The starting design is a nanobody whose CDR2 and CDR3 loops lie against an acidic, largely helical face of a MoaD family protein from Halorhabdus, with CDR1 at the edge. None of these binders has been made or tested, so structures and binding effects alike are predictions.

Target: MDVSWKLFATLREAAGQAEVQVAVGTDGTVADALEELLEEYPTLETDALDGNELRAHISVVHNGVRIDEPLASDRELADGDELALLPPLSGG

Starting nanobody: QVQLQESGGGSVQPGGSLTLSCAASGYPISLLATGWFRQAPGKENEGVAAIARLSGRTTYADSVKGRFTISRDNAKDTVYLRMNSLKPEDTAIYYCASTTRHLRRLEDYEYWGQGTQVTVSS

Predicted structure:
């Protein structure tokens, strides 16, 4: 199935695109989708990850709903779903 | 740098089981994608199973699906290949391989172990 990543601010700049489509298996998770994104766009790695953890204040949104622990999530993805990778808010 | 050491090979009868281990040193296994490959005499190297770095997503060759299971223990820096229902066709040298990329599925990997022999014969 195909899902899309929307990328903002410094993440969009690092990827060179505002939106990236990735393919995941029928039981693909948010972590699967992020891993496909990072394999395709390795320049995102240092902006998004610290080791195998999301950097502080990076948020993941799935179809408009923020995910509390995105890399441990077992939320089911469906074909055509939208994921967003949001950088930290300024002023925080 | 990354060093891989396979163990657990041996001889078994058809239908038997073995578990191979791949111990990583010099780099955490949790930051590696890892795969198992095998080479039978006179045949090309083939990918058997792989586990992705971040997601832990597993991939298997069609010839081993349902019989082999790859798993990873990050605390022990070890990846395992549990092999059930072994057949004479599974006879090969089995290699552990890894990469610092996120995933390479059953394709080329950067770091390789020495190999461990698995022999399935009656």
């Amino acid at each position: 199935m195909d899902v899309s990543w929307k990328l903002f601010a410094t993440l969009r700049e690092a990827a060179g695109q505002a939106e990236v489509q990735v393919a995941v298996g029928t039981d693909g998770t948010v972590a699967d989708a992020l891993e496909e994104l990072l394999e395709e766009y390795p320049t995102l790695e240092t902006d998004a990850l610290d080791g195998n953890e999301l950097r502080a204040h990076i948020s993941v949104v799935h179809n408009g709903v923020r995910i509390d622990e995105p890399l441990a999530s077992d939320r089911e993805l469906a074909d055509g779903d939208e994921l967003a990778l949001l950088p930290p808010l300024s002023g925080g | 740098q990354v060093q891989l050491q396979e163990s657990g090979g041996g001889s078994v009868q058809p239908g038997g089981s073995l578990t191979l281990s791949c111990a990583a040193s010099g780099y955490p296994i949790s930051l590696l994608a890892t795969g198992w490959f095998r080479q039978a005499p006179g045949k090309e190297n083939e990918g058997v199973a792989a586990i992705a770095r971040l997601s832990g997503r597993t991939t298997y060759a069609d010839s081993v699906k349902g019989r082999f299971t790859i798993s990873r223990d990050n605390a022990k820096d070890t990846v395992y290949l549990r092999m059930n229902s072994l057949k004479p066709e599974d006879t090969a040298i089995y290699y552990c391989a890894s990469t610092t990329r996120h995933l390479r599925r059953l394709e080329d990997y950067e770091y390789w172990g020495q190999g461990t022999q698995v022999t399935v014969s009656s």

Numbering is sequential along each chain, not by an antibody scheme. Substitutions are always in the binder, and each variant is compared with the template, the best design so far.

Ser55Thr alters a CDR2 serine that rests on target Ala31 and Asp32 and hydrogen bonds to Asp32 and Glu35. The variant is predicted to bind far worse. It has no reliable pose, so crowding by the added methyl is only a guess.

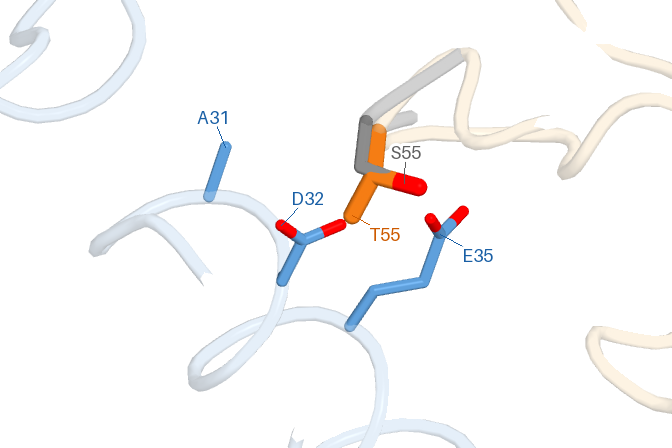
Ser55Thr overlaid on the template pose near target Ala31, Asp32 and Glu35, with the old side chain gray, the new one orange and the target blue. Here and below, any dashes link polar atoms that lie close in one sampled model; only those that persist from model to model count as bonds in the text.

Arg53Gly removes a CDR2 side chain that forms a salt bridge with target Glu45 and hydrogen bonds to Asn52 and the Gly51 backbone. This likely disfavors complex formation strongly. No dependable pose emerges, plausibly because glycine can replace none of those side-chain interactions.

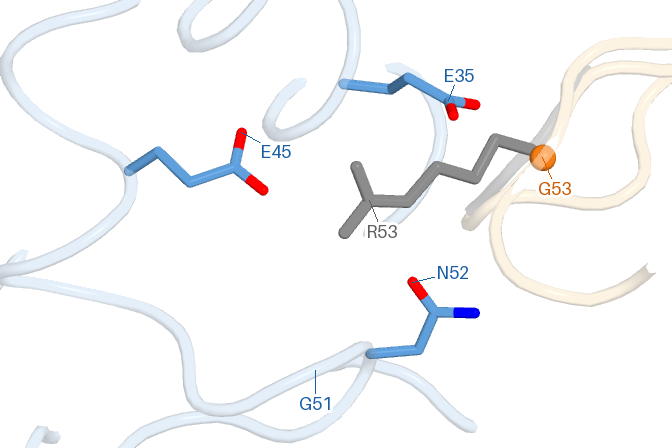
Arg53Gly overlaid on the template pose near target Glu35, Glu45, Gly51 and Asn52.

Ser55Thr returns alongside His102Met, which replaces a CDR3 histidine that touches target Leu38 and hydrogen bonds to Glu35 and Glu45. This binder is predicted to bind more strongly and becomes the template. Met102 lies against target Glu35, Leu38, Glu39, Glu45 and Leu49, while Thr55 keeps the hydrogen bonds to Glu35 but not Asp32. Binder Leu103 gains a backbone hydrogen bond to Glu39, while Arg53 loses its own to Glu35 and Leu54 leaves target Leu34. Methionine probably suits the greasy patch around the target's Leu38 and Leu49. It rescues the Thr55 variant, though whether threonine itself now helps is unknown.

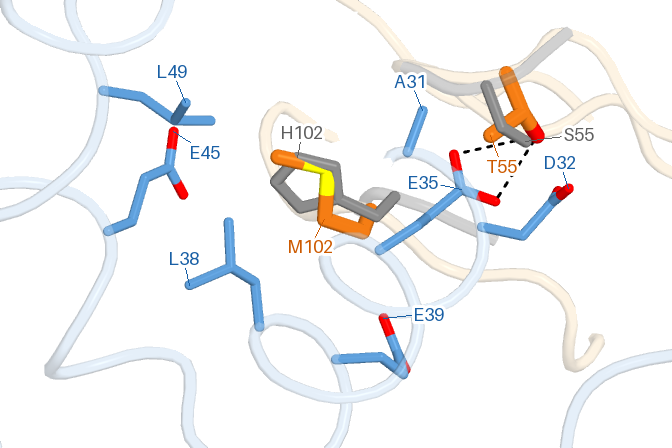
His102Met and Ser55Thr with target Ala31, Asp32, Glu35, Leu38, Glu39, Glu45 and Leu49.

Leu31Lys and Leu54Arg change a CDR1 leucine touching target Gly51 and a CDR2 leucine nestled among Glu35, Asn52 and Leu71. The modelled complex is much less stable, with no convincing pose. Positive charge may not compensate for lost nonpolar contact even on this acidic target, but either substitution could be responsible.

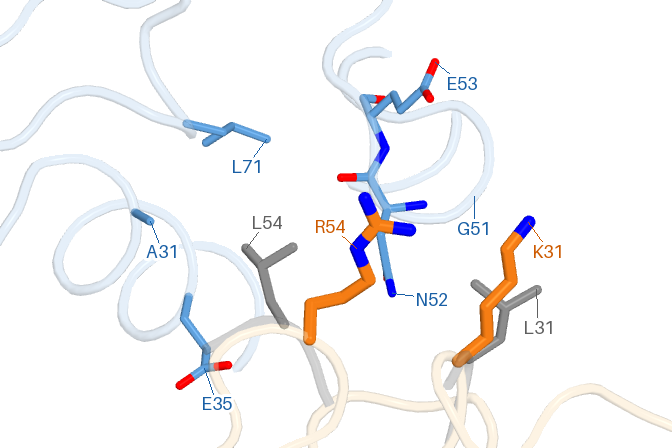
Leu31Lys and Leu54Arg overlaid on the template pose near target Glu35, Gly51, Asn52 and Leu71.

Arg53Trp puts an indole in place of the arginine linking target Glu45, Gly51 and Asn52. Per the model, it probably impairs recognition severely, and the placement is uncertain. Since both glycine and tryptophan fare badly, the site seems to need arginine's charge and hydrogen-bond donors more than bulk.

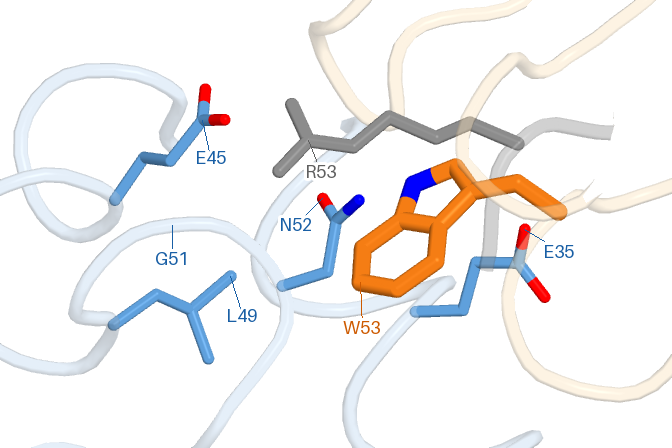
Arg53Trp with target Glu35, Glu45, Leu49, Gly51 and Asn52.

Leu106Phe changes a CDR3 residue with no persistent target contact. The variant is predicted to bind better and is carried forward. Phenylalanine makes no lasting contact either, so the interface does not explain the gain, although the ring might support the loop from within.

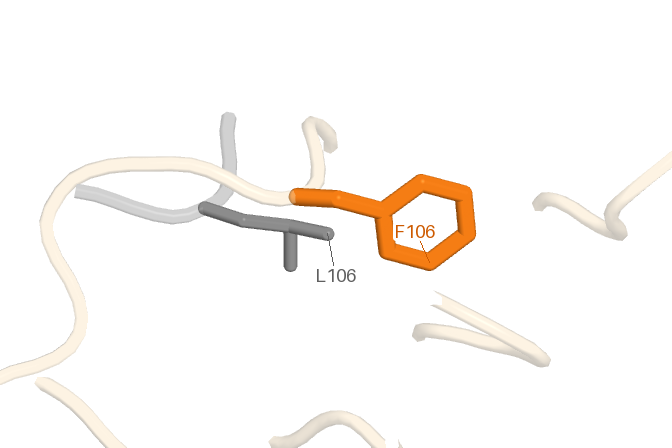
Leu106Phe, with no target residue close enough to draw.

Leu103Gly removes a side chain that leans on target Glu39, at a position whose backbone hydrogen bonds to the same residue. This likely favors complex formation, and the template now carries it. The backbone bond survives, suggesting that it is the useful contact and that glycine may let the loop settle more comfortably.

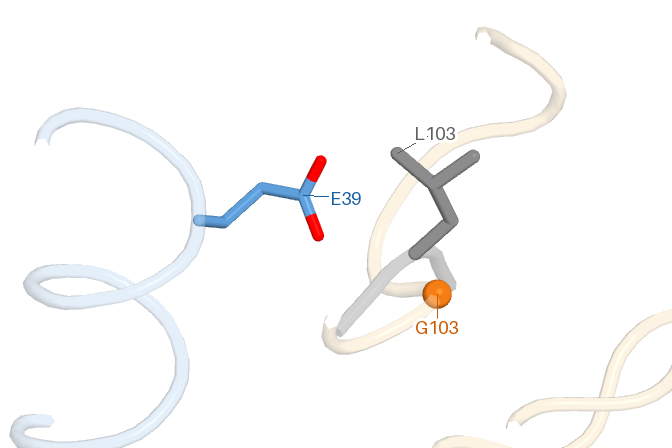
Leu103Gly with target Glu39.

Ser30Pro and Arg53Leu alter a serine whose backbone hydrogen bonds to target Asn52 and the arginine that bridges to Glu45. This binder is expected to bind far more weakly than the template, and no trustworthy pose is found. Losing the arginine could suffice, judging by the earlier variants, so proline's effect is unknown.

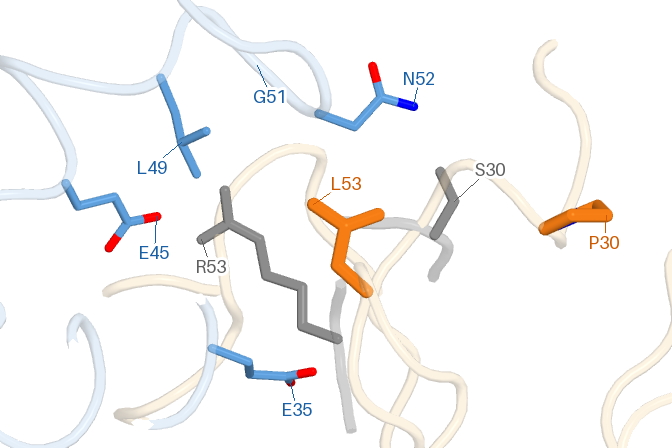
Ser30Pro and Arg53Leu with target Glu35, Glu45, Leu49, Gly51 and Asn52.

Met102Asn replaces the methionine lying across target Glu35, Leu38, Glu39 and Glu45. The computed complex is much less stable and has no well-defined pose. Asparagine is short and polar, and probably cannot cover Leu38 and the glutamates' carbon stems as methionine does.

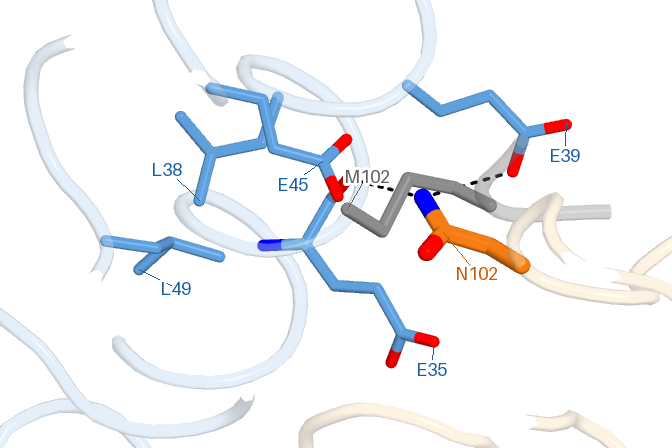
Met102Asn with target Glu35, Leu38, Glu39, Glu45 and Leu49.

Ala52Pro changes an alanine that only grazes target Glu35, and comes with Arg53His at the salt bridge to Glu45. Per the model, the pair probably impairs recognition greatly, leaving the pose unresolved. Histidine is shorter than arginine and mostly neutral, and proline may also distort CDR2, but the effects cannot be separated.

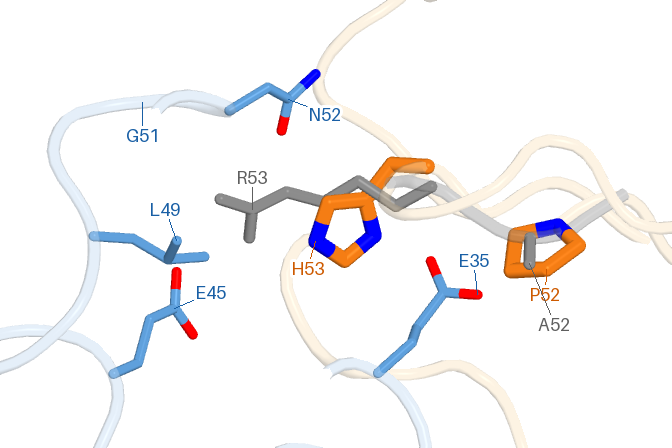
Ala52Pro and Arg53His overlaid on the template pose near target Glu35, Glu45, Gly51 and Asn52.

Leu31Pro replaces the leucine that now touches both target Gly51 and Asn52. The variant is predicted to bind far worse, with no credible pose. Proline may give up leucine's reach to that target loop, bend CDR1, or both.

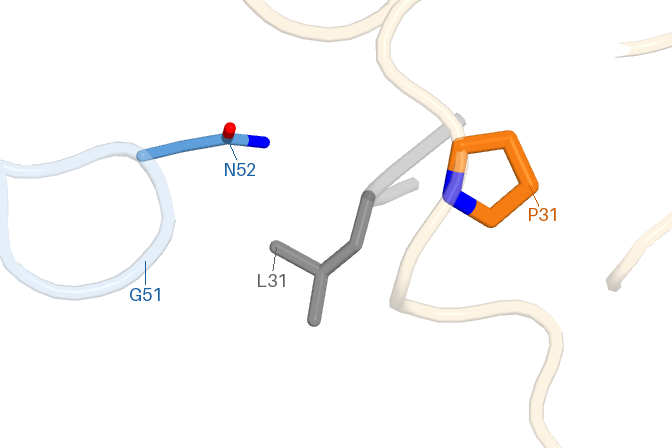
Leu31Pro overlaid on the template pose near target Gly51 and Asn52.

Leu54Tyr and Arg104Gln change the leucine beside target Glu35, Asn52 and Leu71, and a CDR3 arginine that in this template forms salt bridges with Asp32, Glu35 and Glu36. Together they likely disfavor complex formation heavily, and the binder finds no clear placement. Neutralizing a residue amid so many carboxylates is a plausible cause, as is tyrosine's bulk.

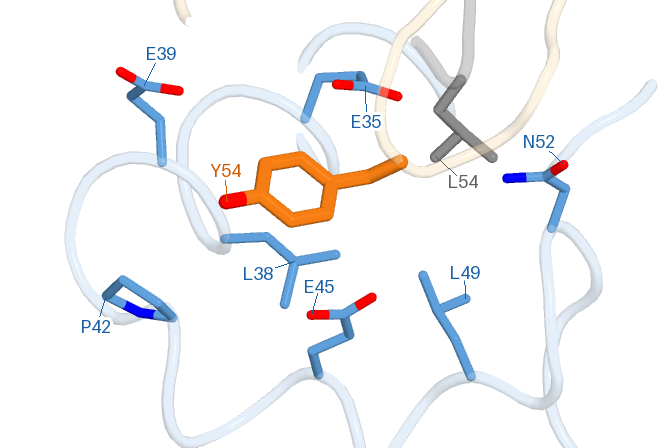
Leu54Tyr with target Glu35, Leu38, Glu39, Pro42, Glu45, Leu49 and Asn52.

Arg105Lys swaps an arginine that pairs with target Glu36 and rests against Glu39. This binder is predicted to bind about as strongly as the template, which is retained. Lysine pairs with Glu40 instead, so a positive charge here can apparently use either acidic neighbor.

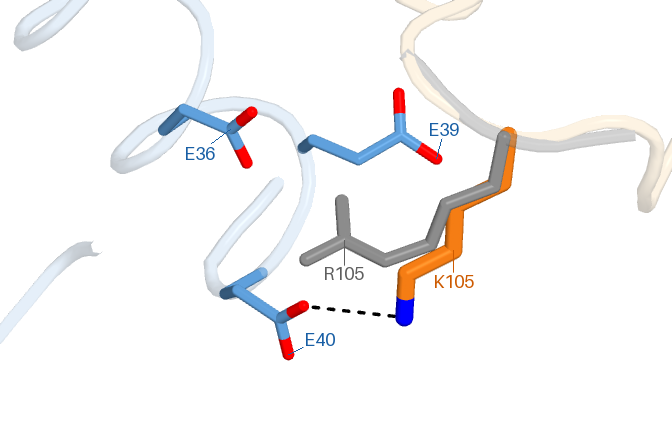
Arg105Lys with target Glu36, Glu39 and Glu40.

Leu54Met and Gly103Arg alter the leucine contacting target Glu35, Asn52 and Leu71, and the glycine whose backbone bonds to Glu39. The modelled complex is less stable. Met54 gains target Ala31 and Leu34 but loses Leu71, and Arg103 adds a salt bridge to Glu39. Meanwhile, binder Met102 loses contact with Glu45 and Arg104 loses its bridge to Asp32. These losses may outweigh the gains, though neither substitution can be singled out.

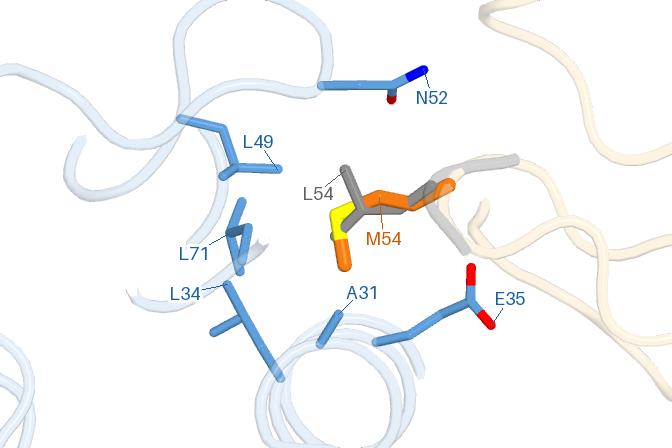
Leu54Met with target Ala31, Leu34, Glu35, Leu49, Asn52 and Leu71.

Leu31Val and Arg53Tyr change two residues that both contact target Gly51 and Asn52. Per the model, they probably impair recognition severely, and no reliable pose results. Tyrosine cannot supply the charge facing Glu45, which fits the other substitutions at this position and leaves valine's role open.

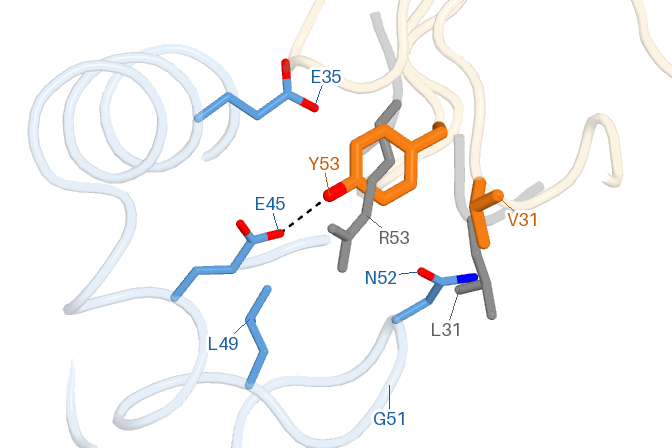
Leu31Val and Arg53Tyr with target Glu35, Glu45, Leu49, Gly51 and Asn52.

Thr100Asn changes a CDR3 threonine that only brushes target Glu45. The variant is predicted to bind about as well, and the template keeps threonine. Asparagine stays just as peripheral, which probably explains the indifference.

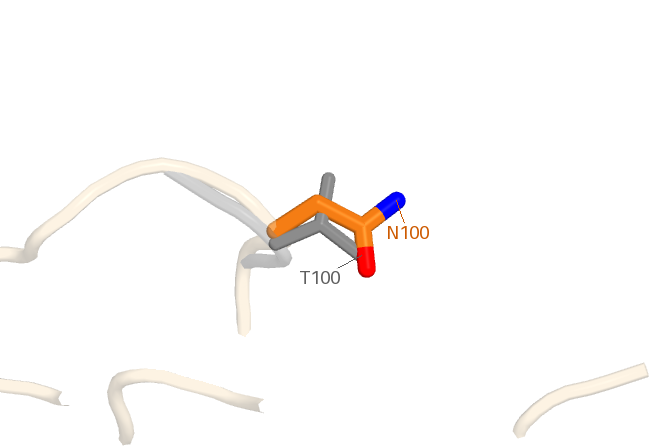
Thr100Asn, with no target residue close enough to draw.

Arg57Tyr replaces the CDR2 arginine that forms salt bridges with target Asp27 and Asp32. This likely disfavors complex formation strongly. Tyrosine makes no lasting contact, the binder shifts, and its Arg101 loses both a salt bridge and a hydrogen bond to target Glu39. Arg57 therefore seems to help hold the whole binder in position.

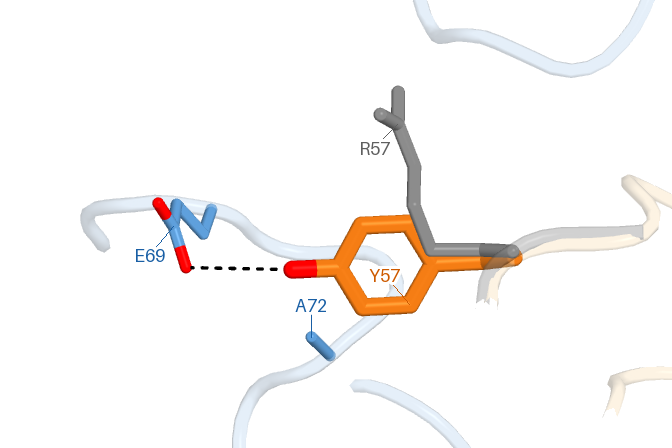
Arg57Tyr, with the old binder overlaid on the new pose, near target Glu69 and Ala72.

The best design overall carries Ser55Thr, His102Met, Leu103Gly and Leu106Phe. It is predicted to bind far better than the start, with a confidently modelled interface.

Final nanobody: QVQLQESGGGSVQPGGSLTLSCAASGYPISLLATGWFRQAPGKENEGVAAIARLTGRTTYADSVKGRFTISRDNAKDTVYLRMNSLKPEDTAIYYCASTTRMGRRFEDYEYWGQGTQVTVSS

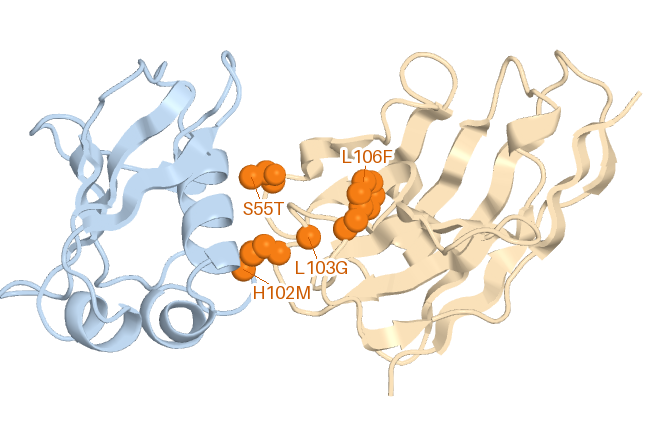
The final complex, with the target pale blue, the binder pale orange and side chains that differ from the start as orange spheres.

The predictions favor a binder that meets this target's carboxylates with well-placed arginines. The clearest cases are Arg53, facing target Glu45, Gly51 and Asn52, and Arg57, facing Asp27 and Asp32. Binder Arg101 and Arg104 engage the acidic helix too, though neither is changed on its own, and position 105 accepts arginine or lysine.

Between the charges, the predictions favor methionine at binder position 102 over target Leu38, with Thr55 bonding to Glu35, and leucines kept at 31 and 54, although the evidence for Leu54 comes only from paired substitutions. Glycine suits 103, where the backbone bonds to target Glu39, and phenylalanine helps at 106 without steady contact. The changes to avoid are neutral residues at 53 or 57, asparagine at 102, proline at 31, and Thr55 while His102 remains. Extra positive charge is no guarantee of better predicted binding, since both variants that add it fare worse.